The target was a helix-turn-helix transcriptional regulator from Enterococcus, possibly a single domain of it.

Target sequence: MDRSTPPLKVEVSHTLSKEQLDSISSQVIQTTLEALEEAKRTVGIKQLLNKKEACRFLDCSPQQLELFISKGLKYHRVGERTYYFDRDEIMAFIKQF

Starting antibody Fv, with heavy (HC) and light (LC) chains each numbered sequentially: VH: EVQLVESGGGLVQPGGSLRLSCAASGFTISSYPMSWVRQAPGKGLEWVSVINHDGSTDYADSVKGRFTISRHNSKNTLYLQMNSLRAEDTAVYYCARGPFLFIVWGQGTTVTVSS VL: DIVMTQSPSFLSASVGDRVTITCRASQGIDKSLAWYQQKPGKAPKLLIYAADILESGVPSRFSGSGSGTEFTLTISSLQPEDFATYYCQQTSIDSPSTFGQGTKLEIK

Nothing here was measured; all structures and effects on binding are computed predictions.

When HC F100L, LC L54F and LC D94L were modeled together, the complex was strongly destabilized relative to the starting design, the initial baseline. HC Phe100 had rested against target Glu66 and Ile69, LC Asp94 had formed a salt bridge with target Lys51, and LC Leu54 had made no stable contact. The variant could not be placed reliably, but losing both an aromatic ring and a charge pair was a plausible cause.

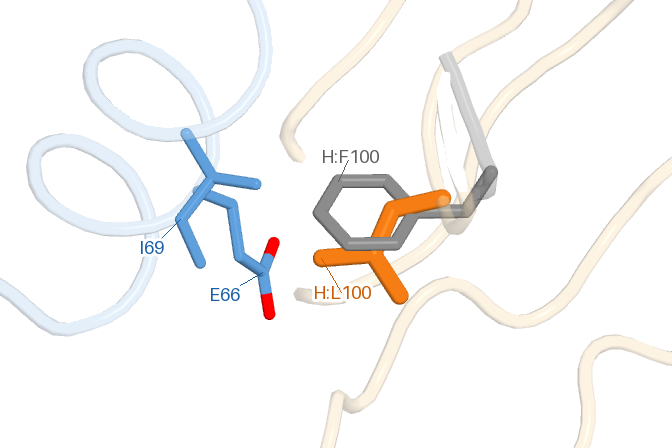
HC F100L near target Glu66 and Ile69, with the old side chain gray, the new one orange and target residues blue. These views use one predicted model apiece and draw its polar contacts as dashes; the discussion ignores those that don't recur across predictions.

Judged against the baseline, HC L101H with LC S32H conferred greatly diminished predicted binding. HC Leu101 had lain against target Ser70, while LC Ser32 had hydrogen-bonded to Gln63 and Glu66 on a target helix. No dependable binding mode emerged. An imidazole may have been too bulky to replace the small serine hydroxyl.

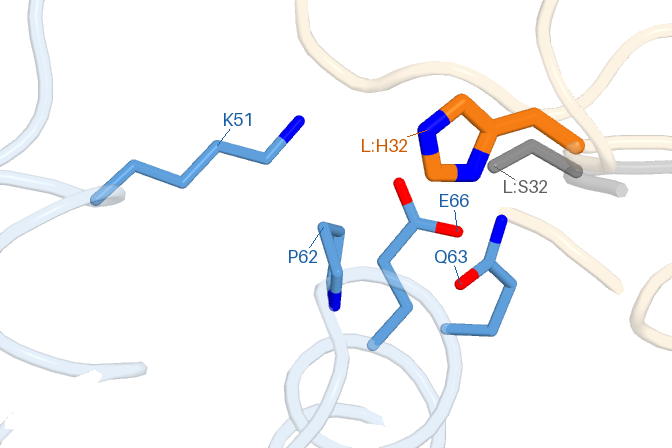
LC S32H near target Lys51, Pro62, Gln63 and Glu66.

With the baseline as reference, HC D54N plus LC S32T was computed to be much worse. HC Asp54 had hydrogen-bonded to target His76 and the backbone of target Arg77. Both mutations were conservative, one removing a charge and the other adding a methyl beside the hydroxyl that bound target Gln63 and Glu66. The variant's position was uncertain, leaving the size of the loss unexplained.

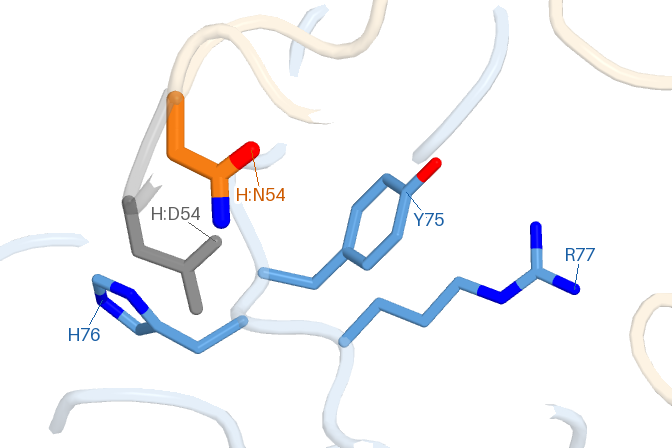
HC D54N near target Tyr75, His76 and Arg77.

Applied together, HC L101T, LC I93E and LC S95Y were predicted to be detrimental. LC Ile93 had contacted target Lys51 and Tyr83, and LC Ser95 had only grazed target Arg81. The new contacts could not be determined. Polar replacements for LC Ile93 and HC Leu101 may have given up useful nonpolar surface.

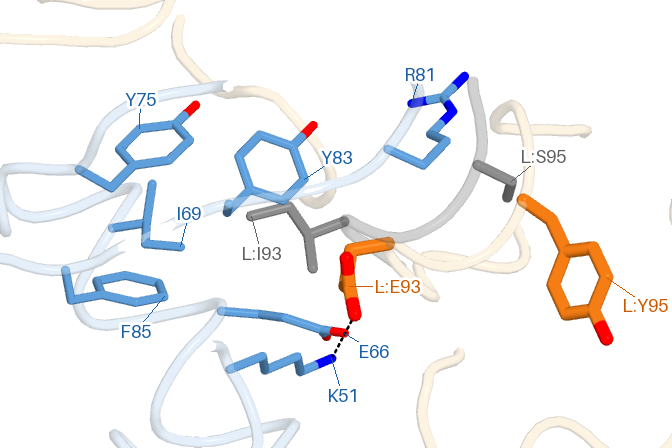
LC I93E and S95Y near target Lys51, Tyr75, Arg81 and Tyr83.

The HC F100L, LC T91N variant lost much of its predicted affinity. LC Thr91 had been marginally in contact with target Glu66, which HC Phe100 also touched. No reliable complex was obtained. This second loss involving F100L suggested that leucine covered the target helix less well than a flat ring, although the mutation was never isolated.

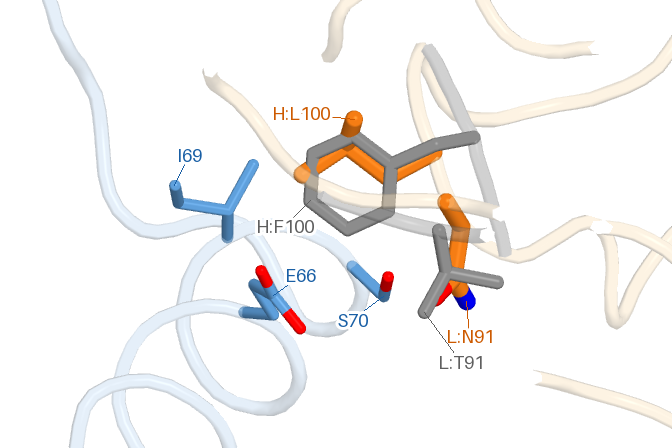
HC F100L and LC T91N near target Glu66, Ile69 and Ser70.

LC T91V, I93Q and P96I were likely, relative to the baseline, to be highly detrimental. They removed a hydroxyl near target Glu66, put an amide in place of the hydrocarbon against target Lys51 and Tyr83, and replaced the proline against target Arg81. The variant had no well-defined placement, and a change in the shape of CDR-L3 was one possible reason.

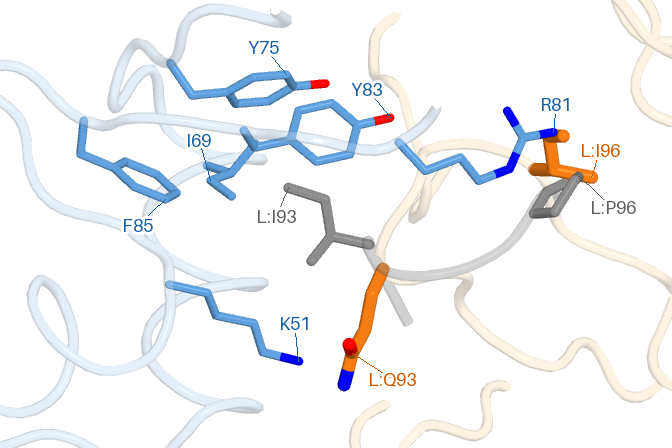
LC I93Q and P96I laid onto the baseline pose, near target Lys51, Arg81 and Tyr83.

When HC Y32L and F100H were modeled, the complex was destabilized. HC Tyr32 had covered target Lys71 and Gly72, where a helix gives way to a loop. The model did not settle on a binding mode. Leucine may have covered that turn poorly, or histidine may have been too polar beside target Ile69.

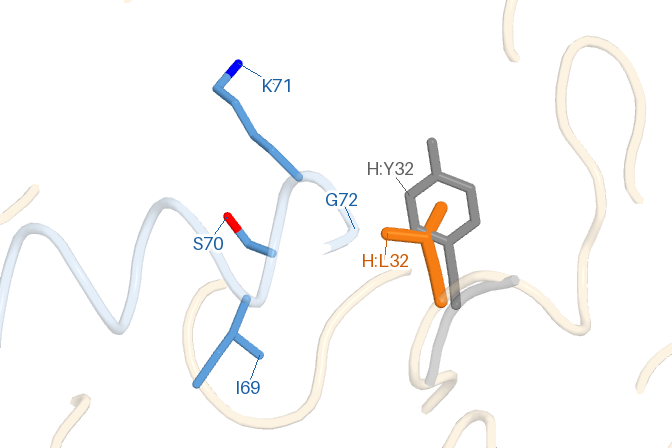
HC Y32L near target Ile69, Ser70, Lys71 and Gly72.

Compared with the baseline, HC L101I with LC I93R gave sharply diminished predicted binding. The first mutation moved a branch point in the side chain facing target Ser70, and the second introduced a positive charge where isoleucine had touched target Lys51. Repulsion was plausible, but the complex was too uncertain to show it.

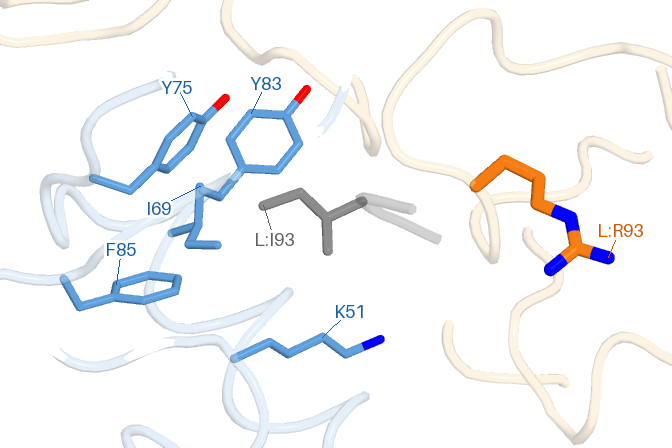
LC I93R laid onto the baseline pose, near target Lys51, Ile69 and Tyr83.

Set against the baseline, HC D54Y plus LC S95L was computed to be better. HC Tyr54 gave up the aspartate's hydrogen bonds to target His76 and Arg77 and instead lay along target Lys74, Tyr75 and His76. HC Asn52 shifted its hydrogen bond to the backbone of target Tyr75, and HC Leu101 exchanged its side-chain contact with target Ser70 for a backbone hydrogen bond. LC Leu95, like the serine, scarcely reached target Arg81. The broad ring contact may have helped, although its effect was not isolated. Both mutations entered the baseline.

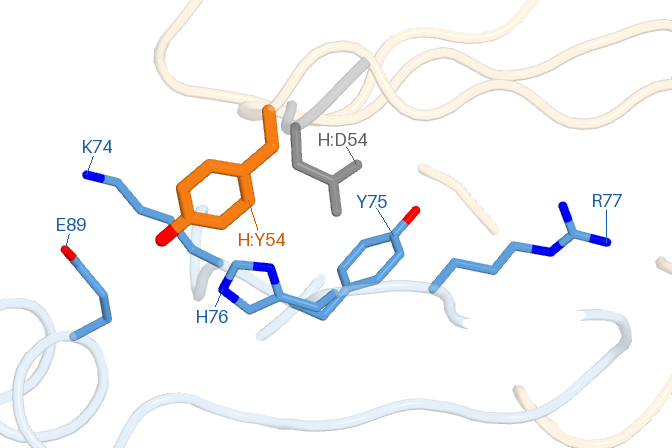
HC D54Y near target Lys74, Tyr75, His76, Arg77 and Glu89.

Introduced together, HC N52D and Y54D were predicted to be roughly neutral. HC Asp52 stayed hydrogen-bonded to target Tyr75 and gained a salt bridge to target Arg77, while HC Asp58 lost its own bridge to that arginine. HC Asp54 hydrogen-bonded to target His76 in place of the broader ring contact. A polar arrangement thus appeared able to match the aromatic one, and the baseline was retained.

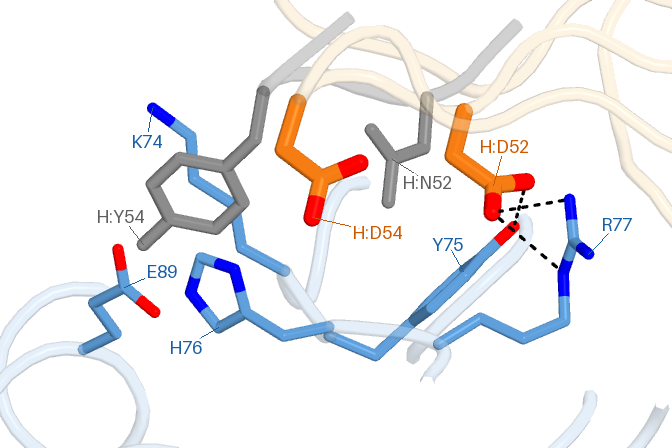
HC Y54D and N52D near target Lys74, Tyr75, His76 and Arg77.

The HC Y32F, LC I93M, LC D94R variant gained predicted affinity. HC Phe32 preserved the contacts with target Lys71 and Gly72, suggesting that the hydroxyl was dispensable. The longer, flexible LC Met93 kept target Lys51 and Tyr83, reached target Glu66 and Ile69, and hydrogen-bonded to Tyr83 through its own backbone. LC Arg94 abandoned the Lys51 salt bridge and lay against target Arg81 despite their like charges. LC Leu95 picked up target Arg77, while HC Thr57 and LC Pro96 lost their contacts with target Arg77 and Arg81, respectively. Wider nonpolar contact may have outweighed these costs. All three mutations were carried forward.

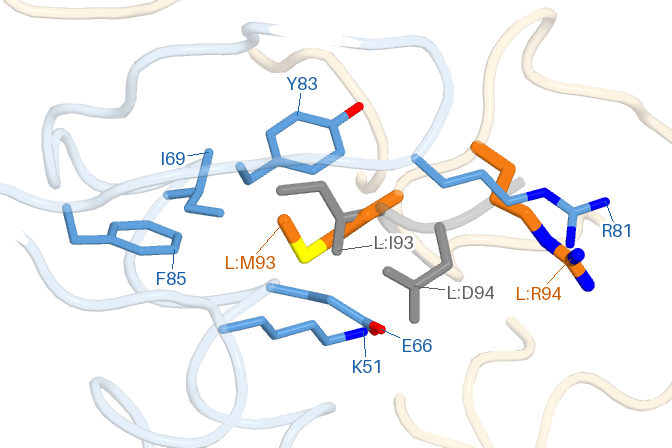
LC I93M and D94R near target Lys51, Glu66, Ile69, Arg81 and Tyr83.

HC Y54T with D58N was likely to be strongly detrimental relative to the new baseline. There, HC Tyr54 had contacted target Lys74 and His76 and hydrogen-bonded to target Glu89, whereas threonine only brushed His76. HC Asn58 still touched target Arg77 but could not form a salt bridge. Unlike the N52D, Y54D pair, these mutations supplied no replacement charge pair, which may explain the loss.

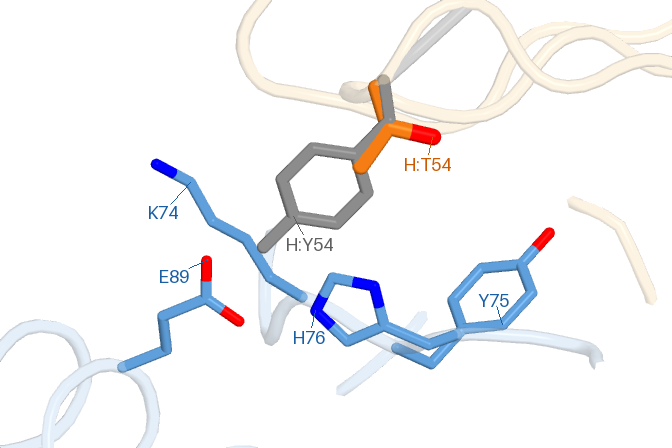
HC Y54T near target Lys74, Tyr75, His76 and Glu89.

When HC G98Q and LC S32L were modeled, the complex was severely destabilized. HC Gly98 had been just within reach of target Ser70, and glutamine may have crowded CDR-H3. Leucine could not reproduce the hydrogen bonds from LC Ser32 to target Gln63 and Glu66. The resulting geometry was unresolved.

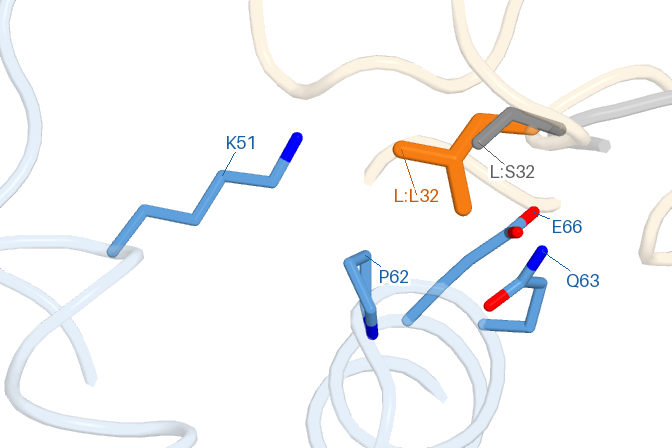
LC S32L near target Lys51, Pro62, Gln63 and Glu66.

Judged against the baseline, HC H53N, LC R94D and LC L95Y conferred diminished predicted binding. HC Asn53 stayed against target Lys74 but lost the histidine's hydrogen bond to the target Gly72 backbone. LC Tyr95 left target Arg77, and LC Met93 traded target Glu66 for Phe85. Salt bridges returned from LC Asp94 to target Lys51 and from HC Asp58 to target Arg81, but apparently did not compensate.

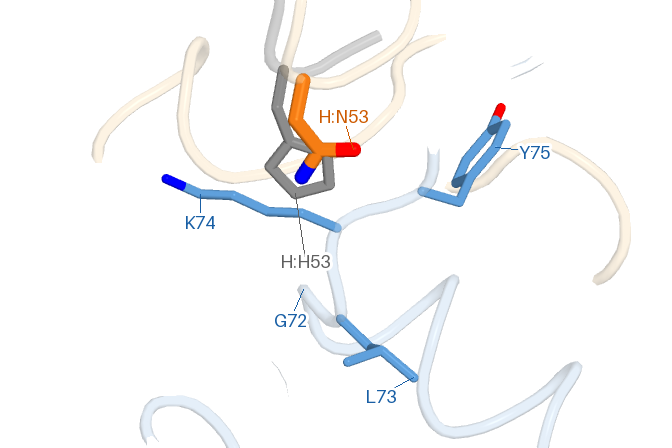
HC H53N near target Gly72, Leu73, Lys74 and Tyr75.

With the baseline as reference, HC P33A plus I103E was computed to be better. HC Ile103 had only skimmed target Leu67, Ser70 and Lys71, whereas glutamate hydrogen-bonded to Ser70 and formed a salt bridge with Lys71. HC Ala33 preserved the contact with target Tyr75, which HC His53 now also touched, and HC Leu101 reverted to a side-chain contact with target Ser70. An acid matched to the polar end of the helix was the likeliest source of the gain, although it was not tested alone. Both mutations joined the baseline.

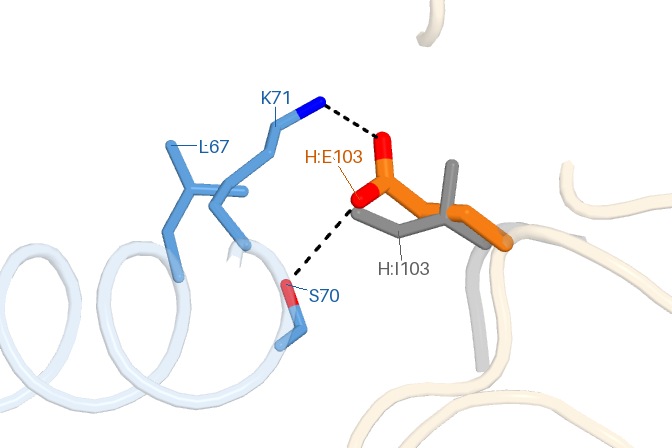
HC I103E near target Leu67, Ser70 and Lys71.

Applied to this binder, LC S32K, M93Y and L95R were predicted to be very detrimental. Lysine replaced the short hydrogen-bonding serine at target Gln63 and Glu66, a rigid ring replaced the methionine lying among target Lys51, Glu66, Ile69 and Tyr83, and arginine replaced the leucine beside target Arg77. No trustworthy placement was found, so crowding and repulsion remained conjectures.

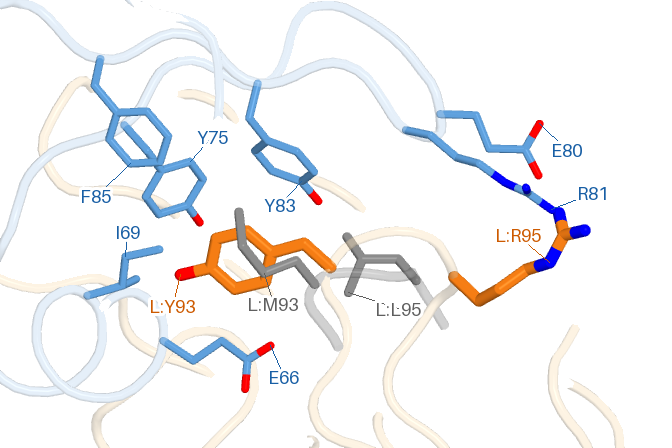
LC M93Y and L95R laid onto the baseline pose, near target Glu66, Ile69, Arg81 and Tyr83.

The HC A33P, LC S92D, LC R94D variant lost predicted affinity. Both aspartates formed salt bridges with target Lys51, but LC Asp92 also sat close to the like-charged target Glu66, and position 94 left target Arg81. HC Pro33 still touched target Tyr75, while HC His53 and Pro99 no longer did, and LC Met93 lost target Glu66. Repulsion and reduced packing may have outweighed the added charge pairs.

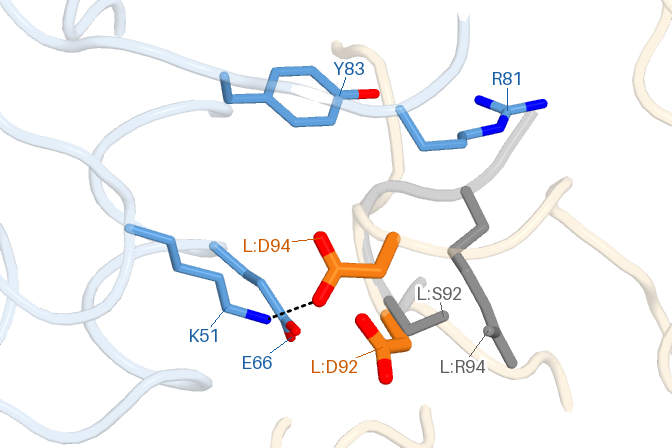
LC R94D and S92D near target Lys51, Glu66, Arg81 and Tyr83.

HC Y54Q with F100R was likely, relative to the baseline, to be markedly detrimental. HC Tyr54 had spanned target Lys74, Tyr75 and His76, and HC Phe100 had by then settled against target Ile69 and Tyr83. The variant could not be positioned with confidence. Flexible polar side chains probably replaced these rings poorly, particularly arginine at the hydrophobic Ile69 site.

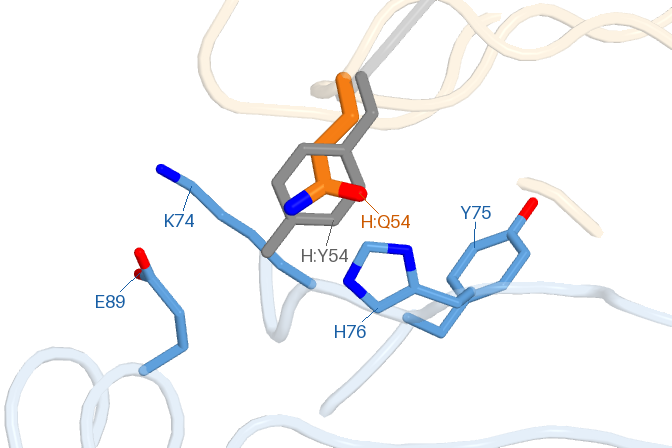
HC Y54Q laid onto the baseline pose, near target Lys74, Tyr75, His76 and Glu89.

The best design overall carried HC Y32F, P33A, D54Y and I103E together with LC I93M, D94R and S95L. It was predicted to bind far better than the starting design, and its interface was modeled with confidence.

Final sequence: VH: EVQLVESGGGLVQPGGSLRLSCAASGFTISSFAMSWVRQAPGKGLEWVSVINHYGSTDYADSVKGRFTISRHNSKNTLYLQMNSLRAEDTAVYYCARGPFLFEVWGQGTTVTVSS VL: DIVMTQSPSFLSASVGDRVTITCRASQGIDKSLAWYQQKPGKAPKLLIYAADILESGVPSRFSGSGSGTEFTLTISSLQPEDFATYYCQQTSMRLPSTFGQGTKLEIK

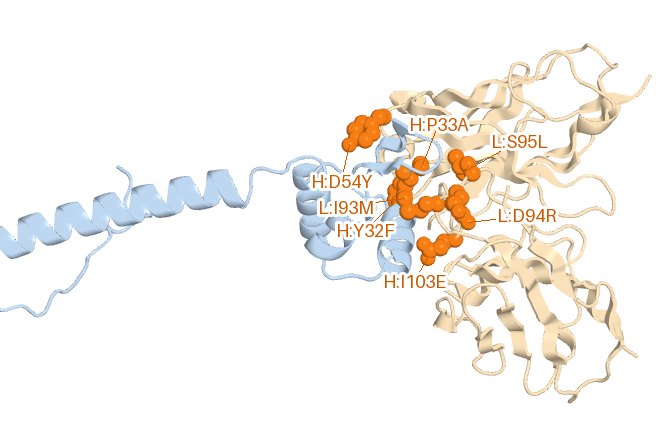
The final complex, with the target pale blue, the binder pale orange and side chains that differ from the start as orange spheres.

Because mutations were always combined, preferences at single positions remained inferences. On the target helix, the predictions favored a small hydroxyl at LC 32 for Gln63 and Glu66, leucine at HC 101 against Ser70, and glutamate at HC 103 for Ser70 and Lys71. The target patch around Ile69 and Tyr83 was best served by phenylalanine at HC 100 and flexible, nonpolar methionine at LC 93.

Along the target loop and strand from Gly72 to Arg77, the predictions favored an aromatic ring at HC 32, a small residue at HC 33, histidine at HC 53 and tyrosine at HC 54, although aspartates at both HC 52 and 54 did about as well. Target Arg77 was best met by an acid, supplied by HC Asp58, together with LC Leu95.

The predictions argued against enlarging LC Ser32, replacing HC Phe100 or Leu101, putting polar or charged side chains at LC 93, and placing an acid at LC 92 beside target Glu66. Salt bridges alone were a poor guide: both variants that restored the bridge from LC 94 to target Lys51 were predicted to bind less well than baselines with arginine there and broader packing nearby.